# Designing a minibinder for a DUF5615 protein

The target is a bacterial DUF5615 domain-containing protein.

Target sequence: MEPSVRFYTDEHISHAVAIYLRQRGVDVVTAVDAGLLGAIDEAHLSYAWKHRRVLVTRDSDFLGLNAAGHKHAGIAFVPRAISIGAVLRGLLIIHTVYSAREMRGRVEFVT

Starting binder: SEEEAEEAERKDRARLKELFQAFNSALRNGEKPSPELLEEAEKLYRTVKNPELKEAVFFLYQKFAAFR

This is the structural model for those sequences.
């Protein structure tokens, strides 16, 4: 049995994304839920890694942390210029096509 | 049979993943997704039976259409 993708959204991702994903049965934790509002990037990445969650973020600094060799359970990078609907559809595609294992160490773009 | 349905679902999921990755690769290279990718997404939509997969294929098709 392949474990399903679970998400962690940083504080720059609209809370509405988490609400809609949860309504679709997707396991999502937000920075508010984790008590990490205002935390440095490494704390967000560390939390997501520890809890085996794909980090959903608009912050390109996380792409830099990936390039520097920091471990993570997956990064779903959200460009600034797309609608909440496009974010939701892209995350649902990721949840549908990847297992949690396949996302480990992977950067995927939400377009 | 149940076994045949599970195998078909696995194949459909793998194909959707391939199309999704190809779409993202094209866009990261500054390219429009090829008409072939759009045709393949439409073809998959017509044959996929699992409702969750069918919805995800539809979402991908919509993304293709937005970048034409």
């Amino acid at each position: 049995m392949e474990p399903s993708v679970r998400f962690y959204t940083d504080e720059h991702i609209s809370h509405a994304v988490a609400i809609y994903l949860r309504q679709r049965g997707v396991d999502v934790v937000t920075a508010v839920d984790a008590g990490l509002l205002g935390a440095i990037d490494e704390a967000h990445l560390s939390y997501a890694w520890k809890h085996r969650r794909v980090l959903v973020t608009r912050d390109s600094d996380f792409l830099g942390l990936n390039a520097a060799g920091h471990k993570h359970a997956g990064i779903a990078f959200v460009p600034r210029a797309i609608s909440i609907g496009a974010v939701l559809r892209g995350l649902l595609i990721i949840h549908t096509v990847y297992s949690a294992r396949e996302m480990r160490g992977r950067v995927e773009f939400v377009t | 049979s149940e076994e045949e349905a599970e195998e078909a679902e696995r194949k459909d999921r793998a194909r959707l993943k391939e199309l999704f990755q190809a779409f993202n690769s094209a866009l990261r290279n500054g390219e429009k997704p090829s008409p072939e990718l759009l045709e393949e997404a439409e073809k998959l939509y017509r044959t996929v039976k699992n409702p969750e997969l069918k919805e995800a294929v539809f979402f991908l098709y919509q993304k293709f259409a937005a970048f034409r």

All structures here are computed, and each gain, loss or tie in binding is a prediction rather than a measurement.

## The contact faces of binder helices 1 and 3

Round 1. Which way does predicted affinity move when the starting binder takes E to L at position 52 and L to A at position 60?

Result: Sharply downward. In helix 3, binder E52 only grazes target H95 and T96, whereas leucine rests against target R24, L92 and T96. Position 60 brushes target I93 either way. However, the pose shifts: binder F20 leaves target I94 and Y98, and binder Q21 loses its hydrogen bond to Y98. These losses probably outweigh the local gain.

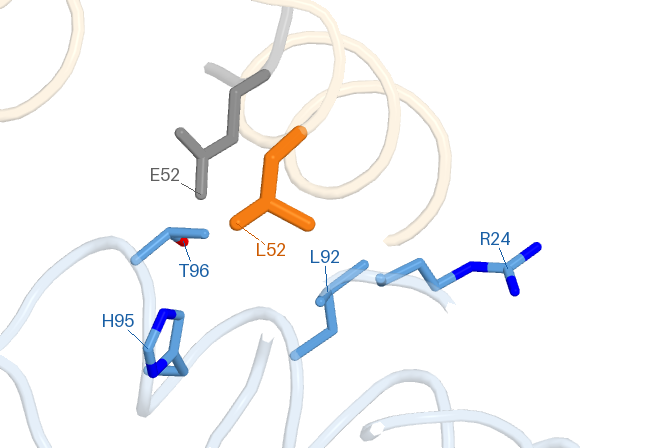
E to L at position 52 near target R24, L92, H95 and T96, with the old side chain gray, the new one orange and target residues blue. The close-ups each come from a single predicted structure, whose polar contacts are dashed; the description keeps to bonds found in a majority of the models.

Round 2. Do F to Q at position 59 and F to Y at position 67 raise, lower or preserve predicted binding?

Result: They lower it greatly. Binder F59 covers target R89, L92 and I93, but glutamine keeps only R89, likely a poor match for this greasy patch. The new tyrosine adds just a glancing touch on target T111. Binder E55 also loses its salt bridge to target R24.

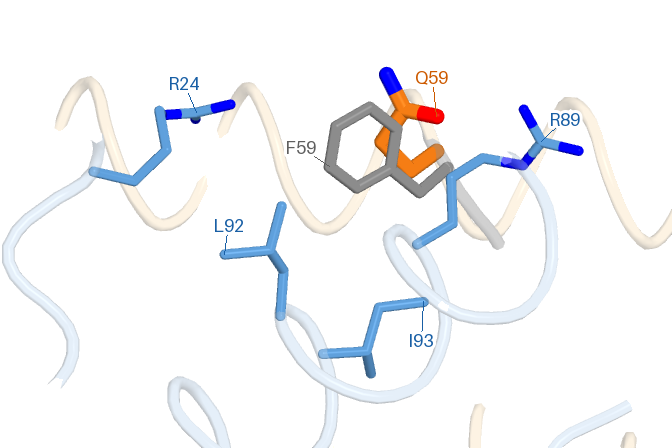
F to Q at position 59, with target R24, R89, L92 and I93.

Round 3. Claim: with L to K at position 27 and L to I at position 60, predicted binding about equals that of the incumbent, the best design so far. True or false?

Result: False; it is far weaker. Lysine still meets target T111, and isoleucine sits more firmly on target I93. Yet binder N24 and R28 lose their hold on target F109, suggesting that helix 1 fits less well along that strand.

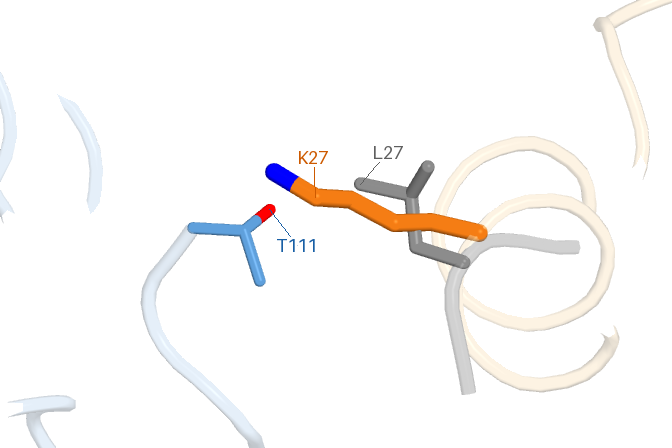
L to K at position 27, beside target T111.

Round 4. Where does predicted affinity go with F to W at position 20 and N to V at position 24?

Result: Upward, making this variant the incumbent. In helix 1, tryptophan keeps phenylalanine's contacts with target I93, I94 and Y98 and adds a hydrogen bond to target E108, which its ring NH can donate. Valine gives up asparagine's hydrogen bonds to target E108, F109 and T111, while binder F23 settles against T111. Tryptophan may compensate for the lost bonds, but neither mutation is tested alone.

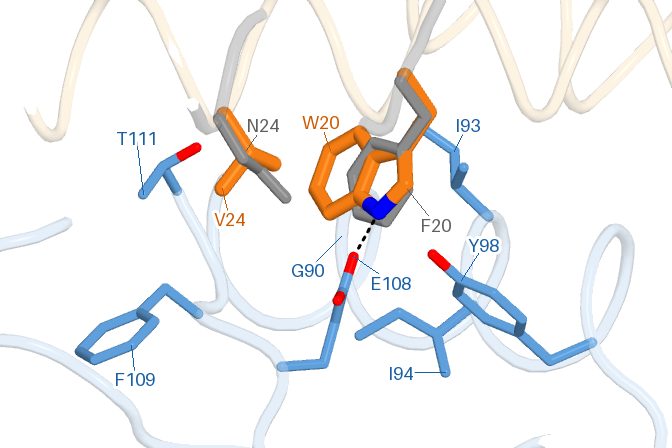
F to W at position 20 and N to V at position 24, with target I93, I94, Y98, E108, F109 and T111.

## Charged and aromatic side chains

Round 5. Is modelled binding raised, lowered or preserved by E to Y at position 55 and Q to E at position 62?

Result: Lowered. Binder E55 forms a salt bridge with target R24, while tyrosine finds no lasting partner. Position 62 only skims target R89, even with an opposite charge, so it apparently cannot replace the bridge.

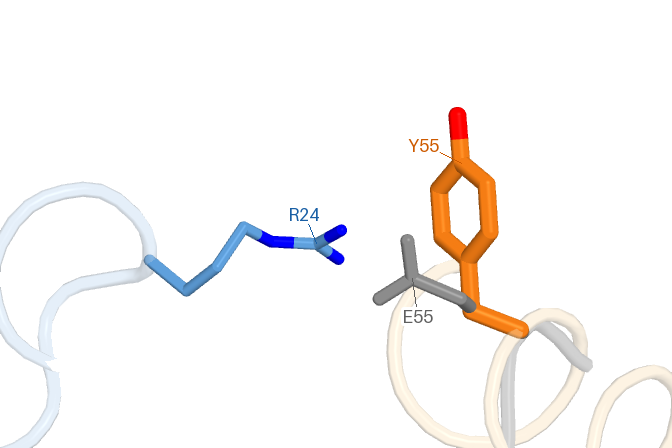
E to Y at position 55, near target R24.

Round 6. Claim: the variant with K to R at position 17 and E to S at position 55 is predicted to match the incumbent. True or false?

Result: False; it is expected to bind worse. Arginine retains lysine's salt bridge to target E102 and adds a hydrogen bond to the backbone of target V97. Short, neutral serine hardly reaches target R24. As in round 5, that bridge is lost, along with binder L27's contact with target T111.

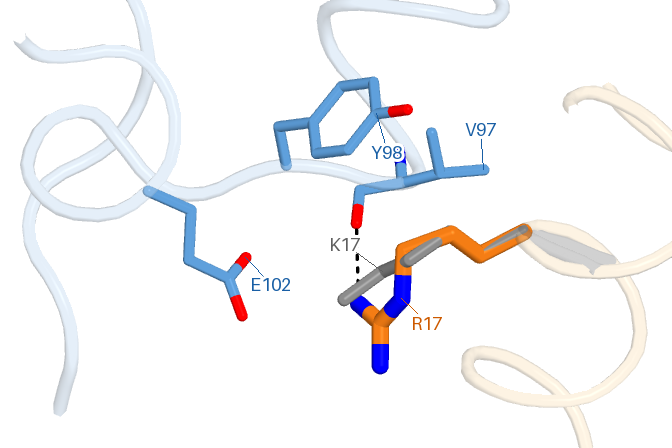
K to R at position 17, with target V97, Y98 and E102.

Round 7. In which direction do F to L at position 23 and L to F at position 60 move computed affinity?

Result: Downward. Binder F23 leans on target T111, a contact leucine fails to hold. Binder L60 now nestles against target I93, but phenylalanine merely brushes it. Either loss could matter.

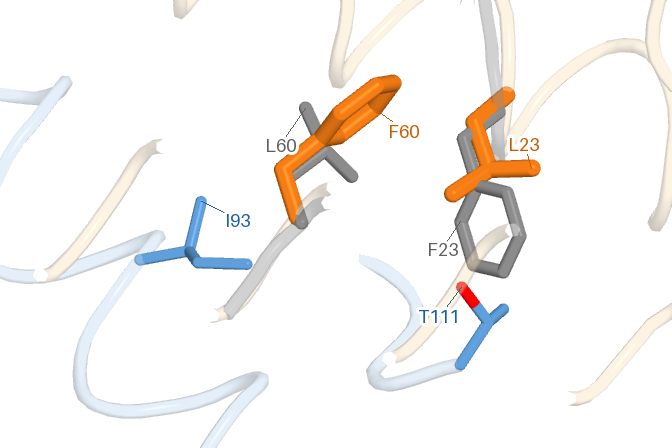
F to L at position 23 and L to F at position 60, with target I93 and T111.

Round 8. Do R to L at position 13 and K to R at position 17 strengthen, weaken or preserve predicted binding?

Result: They weaken it. Binder R13 hydrogen-bonds to the backbone of target T96; leucine trades this for nonpolar contact with target V97. Binder R17 behaves as in round 6, so the lost bond is a plausible cause, though arginine may carry its own cost.

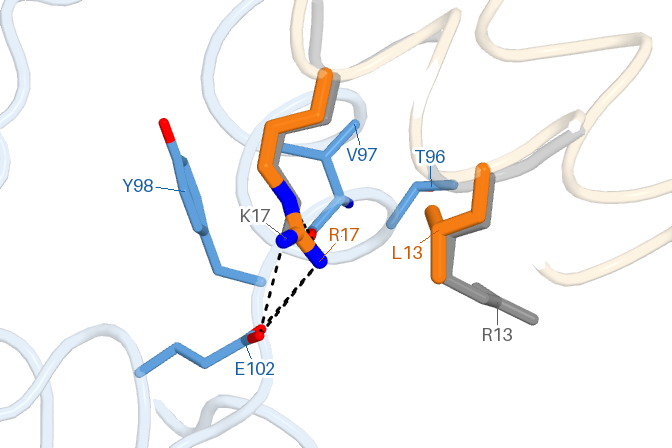
R to L at position 13 and K to R at position 17, with target T96, V97, Y98 and E102.

Round 9. Claim: R to Q at position 28 and L to F at position 60 leave predicted binding about level. True or false?

Result: False; it falls. Glutamine lies against target F109 as arginine does. Phenylalanine again loosens the contact with target I93, and binder F23 leaves target T111. A bulky ring may fit position 60 poorly.

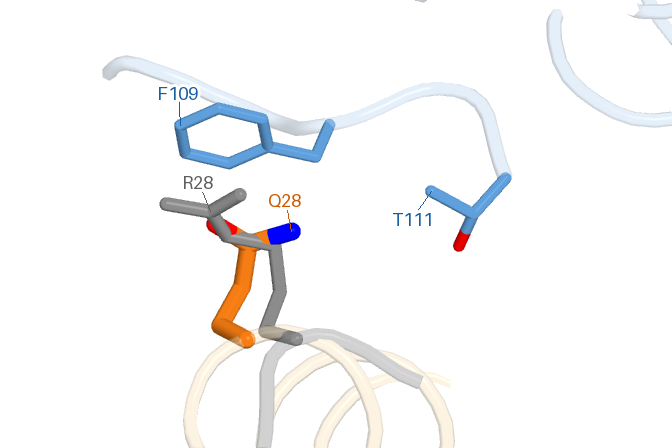
R to Q at position 28, with target F109 and T111.

## Binder helix 1 and its partners

Round 10. Which way does expected affinity go with K to L at position 17 and F to S at position 59?

Result: Steeply downward, and the variant cannot be placed reliably on the target. Leucine cannot form lysine's salt bridge to target E102, and serine is too small to cover target R89, L92 and I93. Weakening both helices at once probably explains the drop.

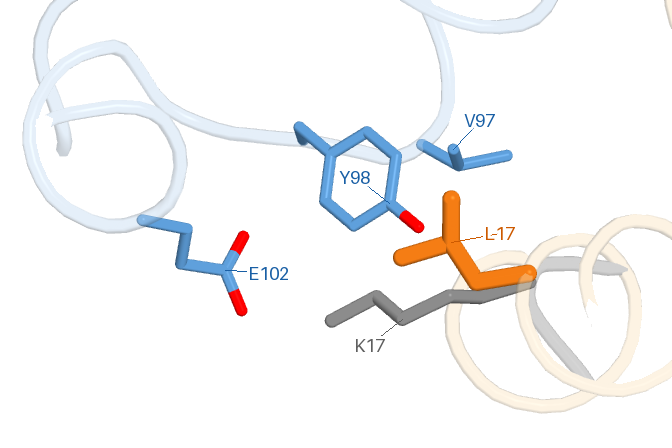
K to L at position 17, with the variant laid onto the earlier design's pose beside target V97, Y98 and E102.

Round 11. Indicate whether F to Q at position 23 and L to V at position 27 raise, lower or preserve predicted binding.

Result: They roughly preserve it, and the incumbent stays. Glutamine swaps ring contact with target T111 for a hydrogen bond, while binder V27 and V24 both rest against that threonine. Binder L60 slips off target I93. Having both a hydroxyl and a methyl group, threonine seems to accept either kind of partner.

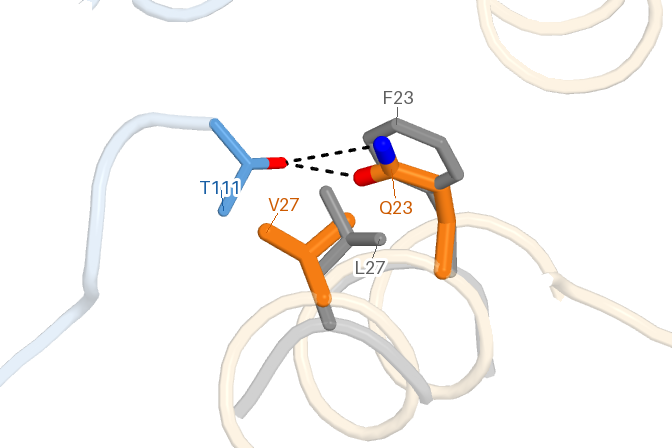
F to Q at position 23 and L to V at position 27, around target T111.

Round 12. Claim: with K to M at position 17 and W to N at position 20, modelled binding resembles the incumbent's. True or false?

Result: False; it is much weaker, with no trustworthy pose. Methionine lacks the charge that pairs with target E102, and small, polar asparagine presumably cannot span target I93, I94 and Y98 as tryptophan does.

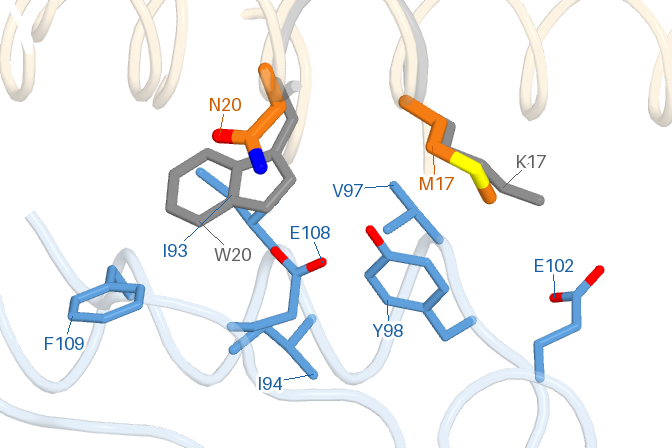
K to M at position 17 and W to N at position 20, with target I93, I94, V97, Y98, E102 and E108.

Round 13. How does predicted affinity move with K to R at position 17 and Q to S at position 21?

Result: Far downward. Arginine keeps the contacts with target V97, Y98 and E102. Serine appears too short for glutamine's hydrogen bond to Y98, and binder L60 leaves target I93. The hydrogen bond also vanishes in round 1, hinting that it matters.

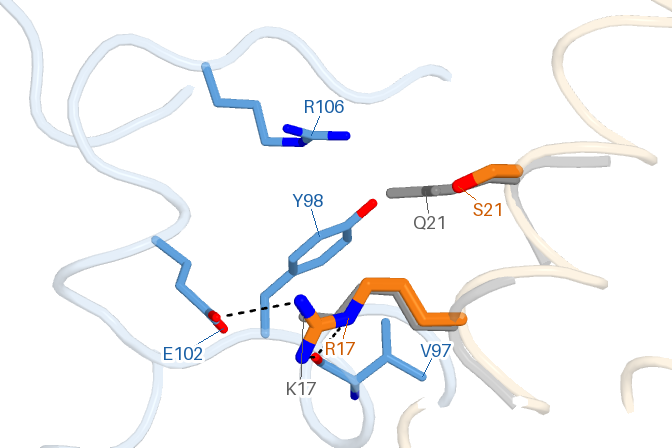
K to R at position 17 and Q to S at position 21, with target V97, Y98, E102 and R106.

Round 14. Do L to A at position 16 and K to F at position 17 raise, lower or preserve computed binding?

Result: They lower it drastically, leaving the pose uncertain. Binder L16 and K17 both contact target V97. Alanine offers it less surface, and phenylalanine has no charge for target E102. Every uncharged replacement at position 17 fares this badly, though always alongside another mutation.

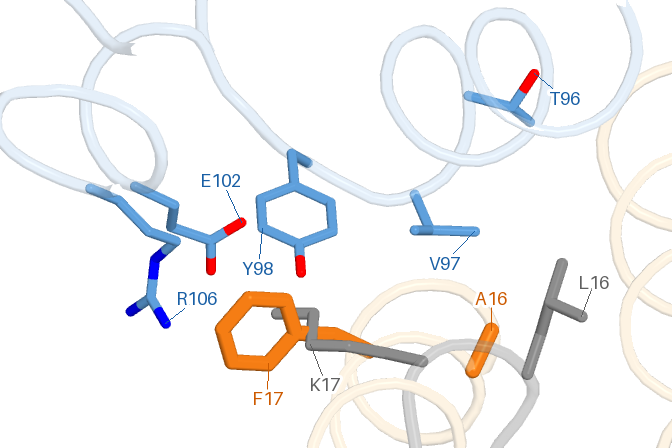
L to A at position 16 and K to F at position 17, with target T96, V97, Y98 and E102.

## Binder helix 3 and the end of helix 1

Round 15. Claim: R to T at position 28 and F to I at position 59 give about the incumbent's predicted affinity. True or false?

Result: False; it is lower. Threonine still meets target F109, and isoleucine still meets target R89, L92 and I93. Binder K63, however, loses its hydrogen bond to the backbone of target A86 and its close fit against target T111. Branched isoleucine may seat helix 3 differently.

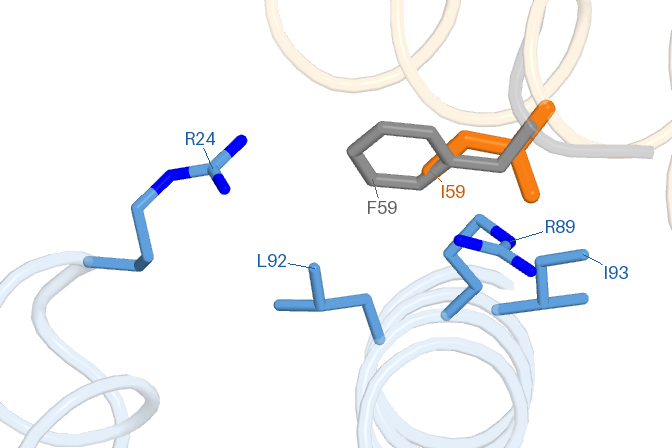
F to I at position 59, with target R24, R89, L92 and I93.

Round 16. Which direction does predicted affinity take with K to L at position 63 and A to L at position 66?

Result: Upward, and this variant becomes the incumbent. Binder K63 makes hydrogen bonds to the target backbone at A86 and T111 but sits near the like charge of target R89. Leucine gives up those bonds and fits against all three. Binder L66 lightly touches A86, Q62 gains a hydrogen bond to R89, and W20 reaches target V110. Relieved repulsion probably helps, although the two mutations are not separated.

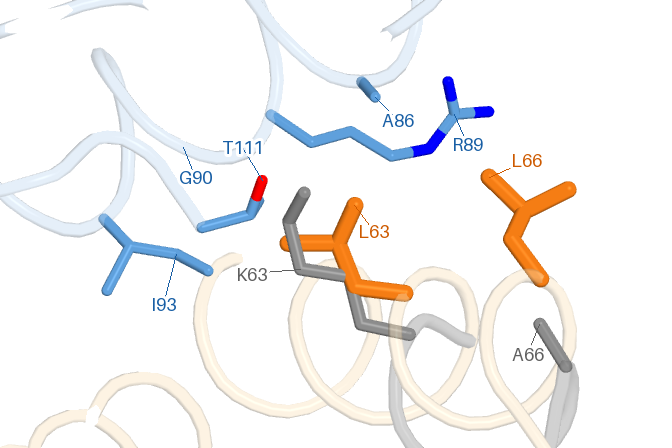
K to L at position 63 and A to L at position 66, with target A86, R89, G90, I93 and T111.

Round 17. Is expected binding raised, lowered or preserved by A to K at position 26 and F to G at position 58?

Result: Roughly preserved, so the incumbent stays. Neither position engages the target consistently before or after, which likely explains the tie.

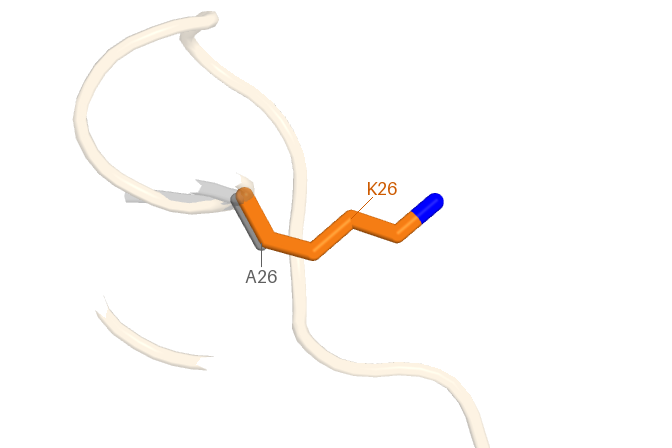
A to K at position 26, with no target residue close enough to be drawn.

## What the target wants

The best design comes from round 16 and carries F to W at position 20, N to V at 24, K to L at 63 and A to L at 66. It is predicted to bind far better than the start, with a confidently modelled interface.

Final binder: SEEEAEEAERKDRARLKELWQAFVSALRNGEKPSPELLEEAEKLYRTVKNPELKEAVFFLYQLFALFR

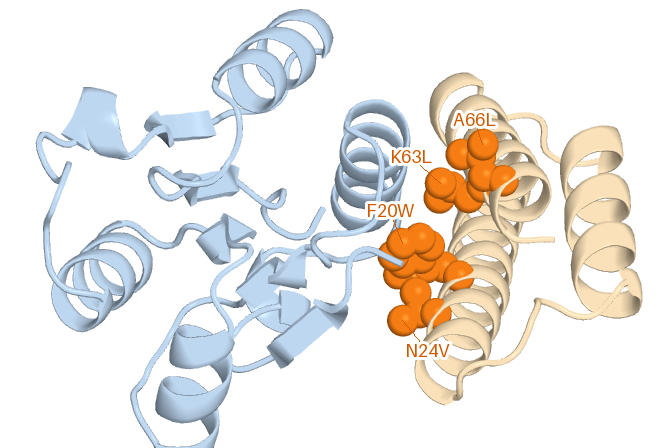
The final complex, with the target pale blue, the binder pale orange and side chains that differ from the start as orange spheres.

The predictions favor a hydrophobic center: binder W20 over target I93 and I94, hydrogen-bonded to E108; binder F59 across target R89, L92 and I93; and leucines at binder positions 16, 60 and 63. Around it they favor binder K17 and E55 paired with target E102 and R24, and binder R13 and Q21 hydrogen-bonded to the target's T96 backbone and Y98. Binder positions 23 and 27 tolerate some variation as long as both still engage target T111.

Because mutations come in pairs, single-residue lessons remain inferences. The predictions argue against small or polar residues at binder positions 20 and 59, uncharged ones at 17 and 55, a bulky ring at 60, and a positive charge at 63 beside target R89.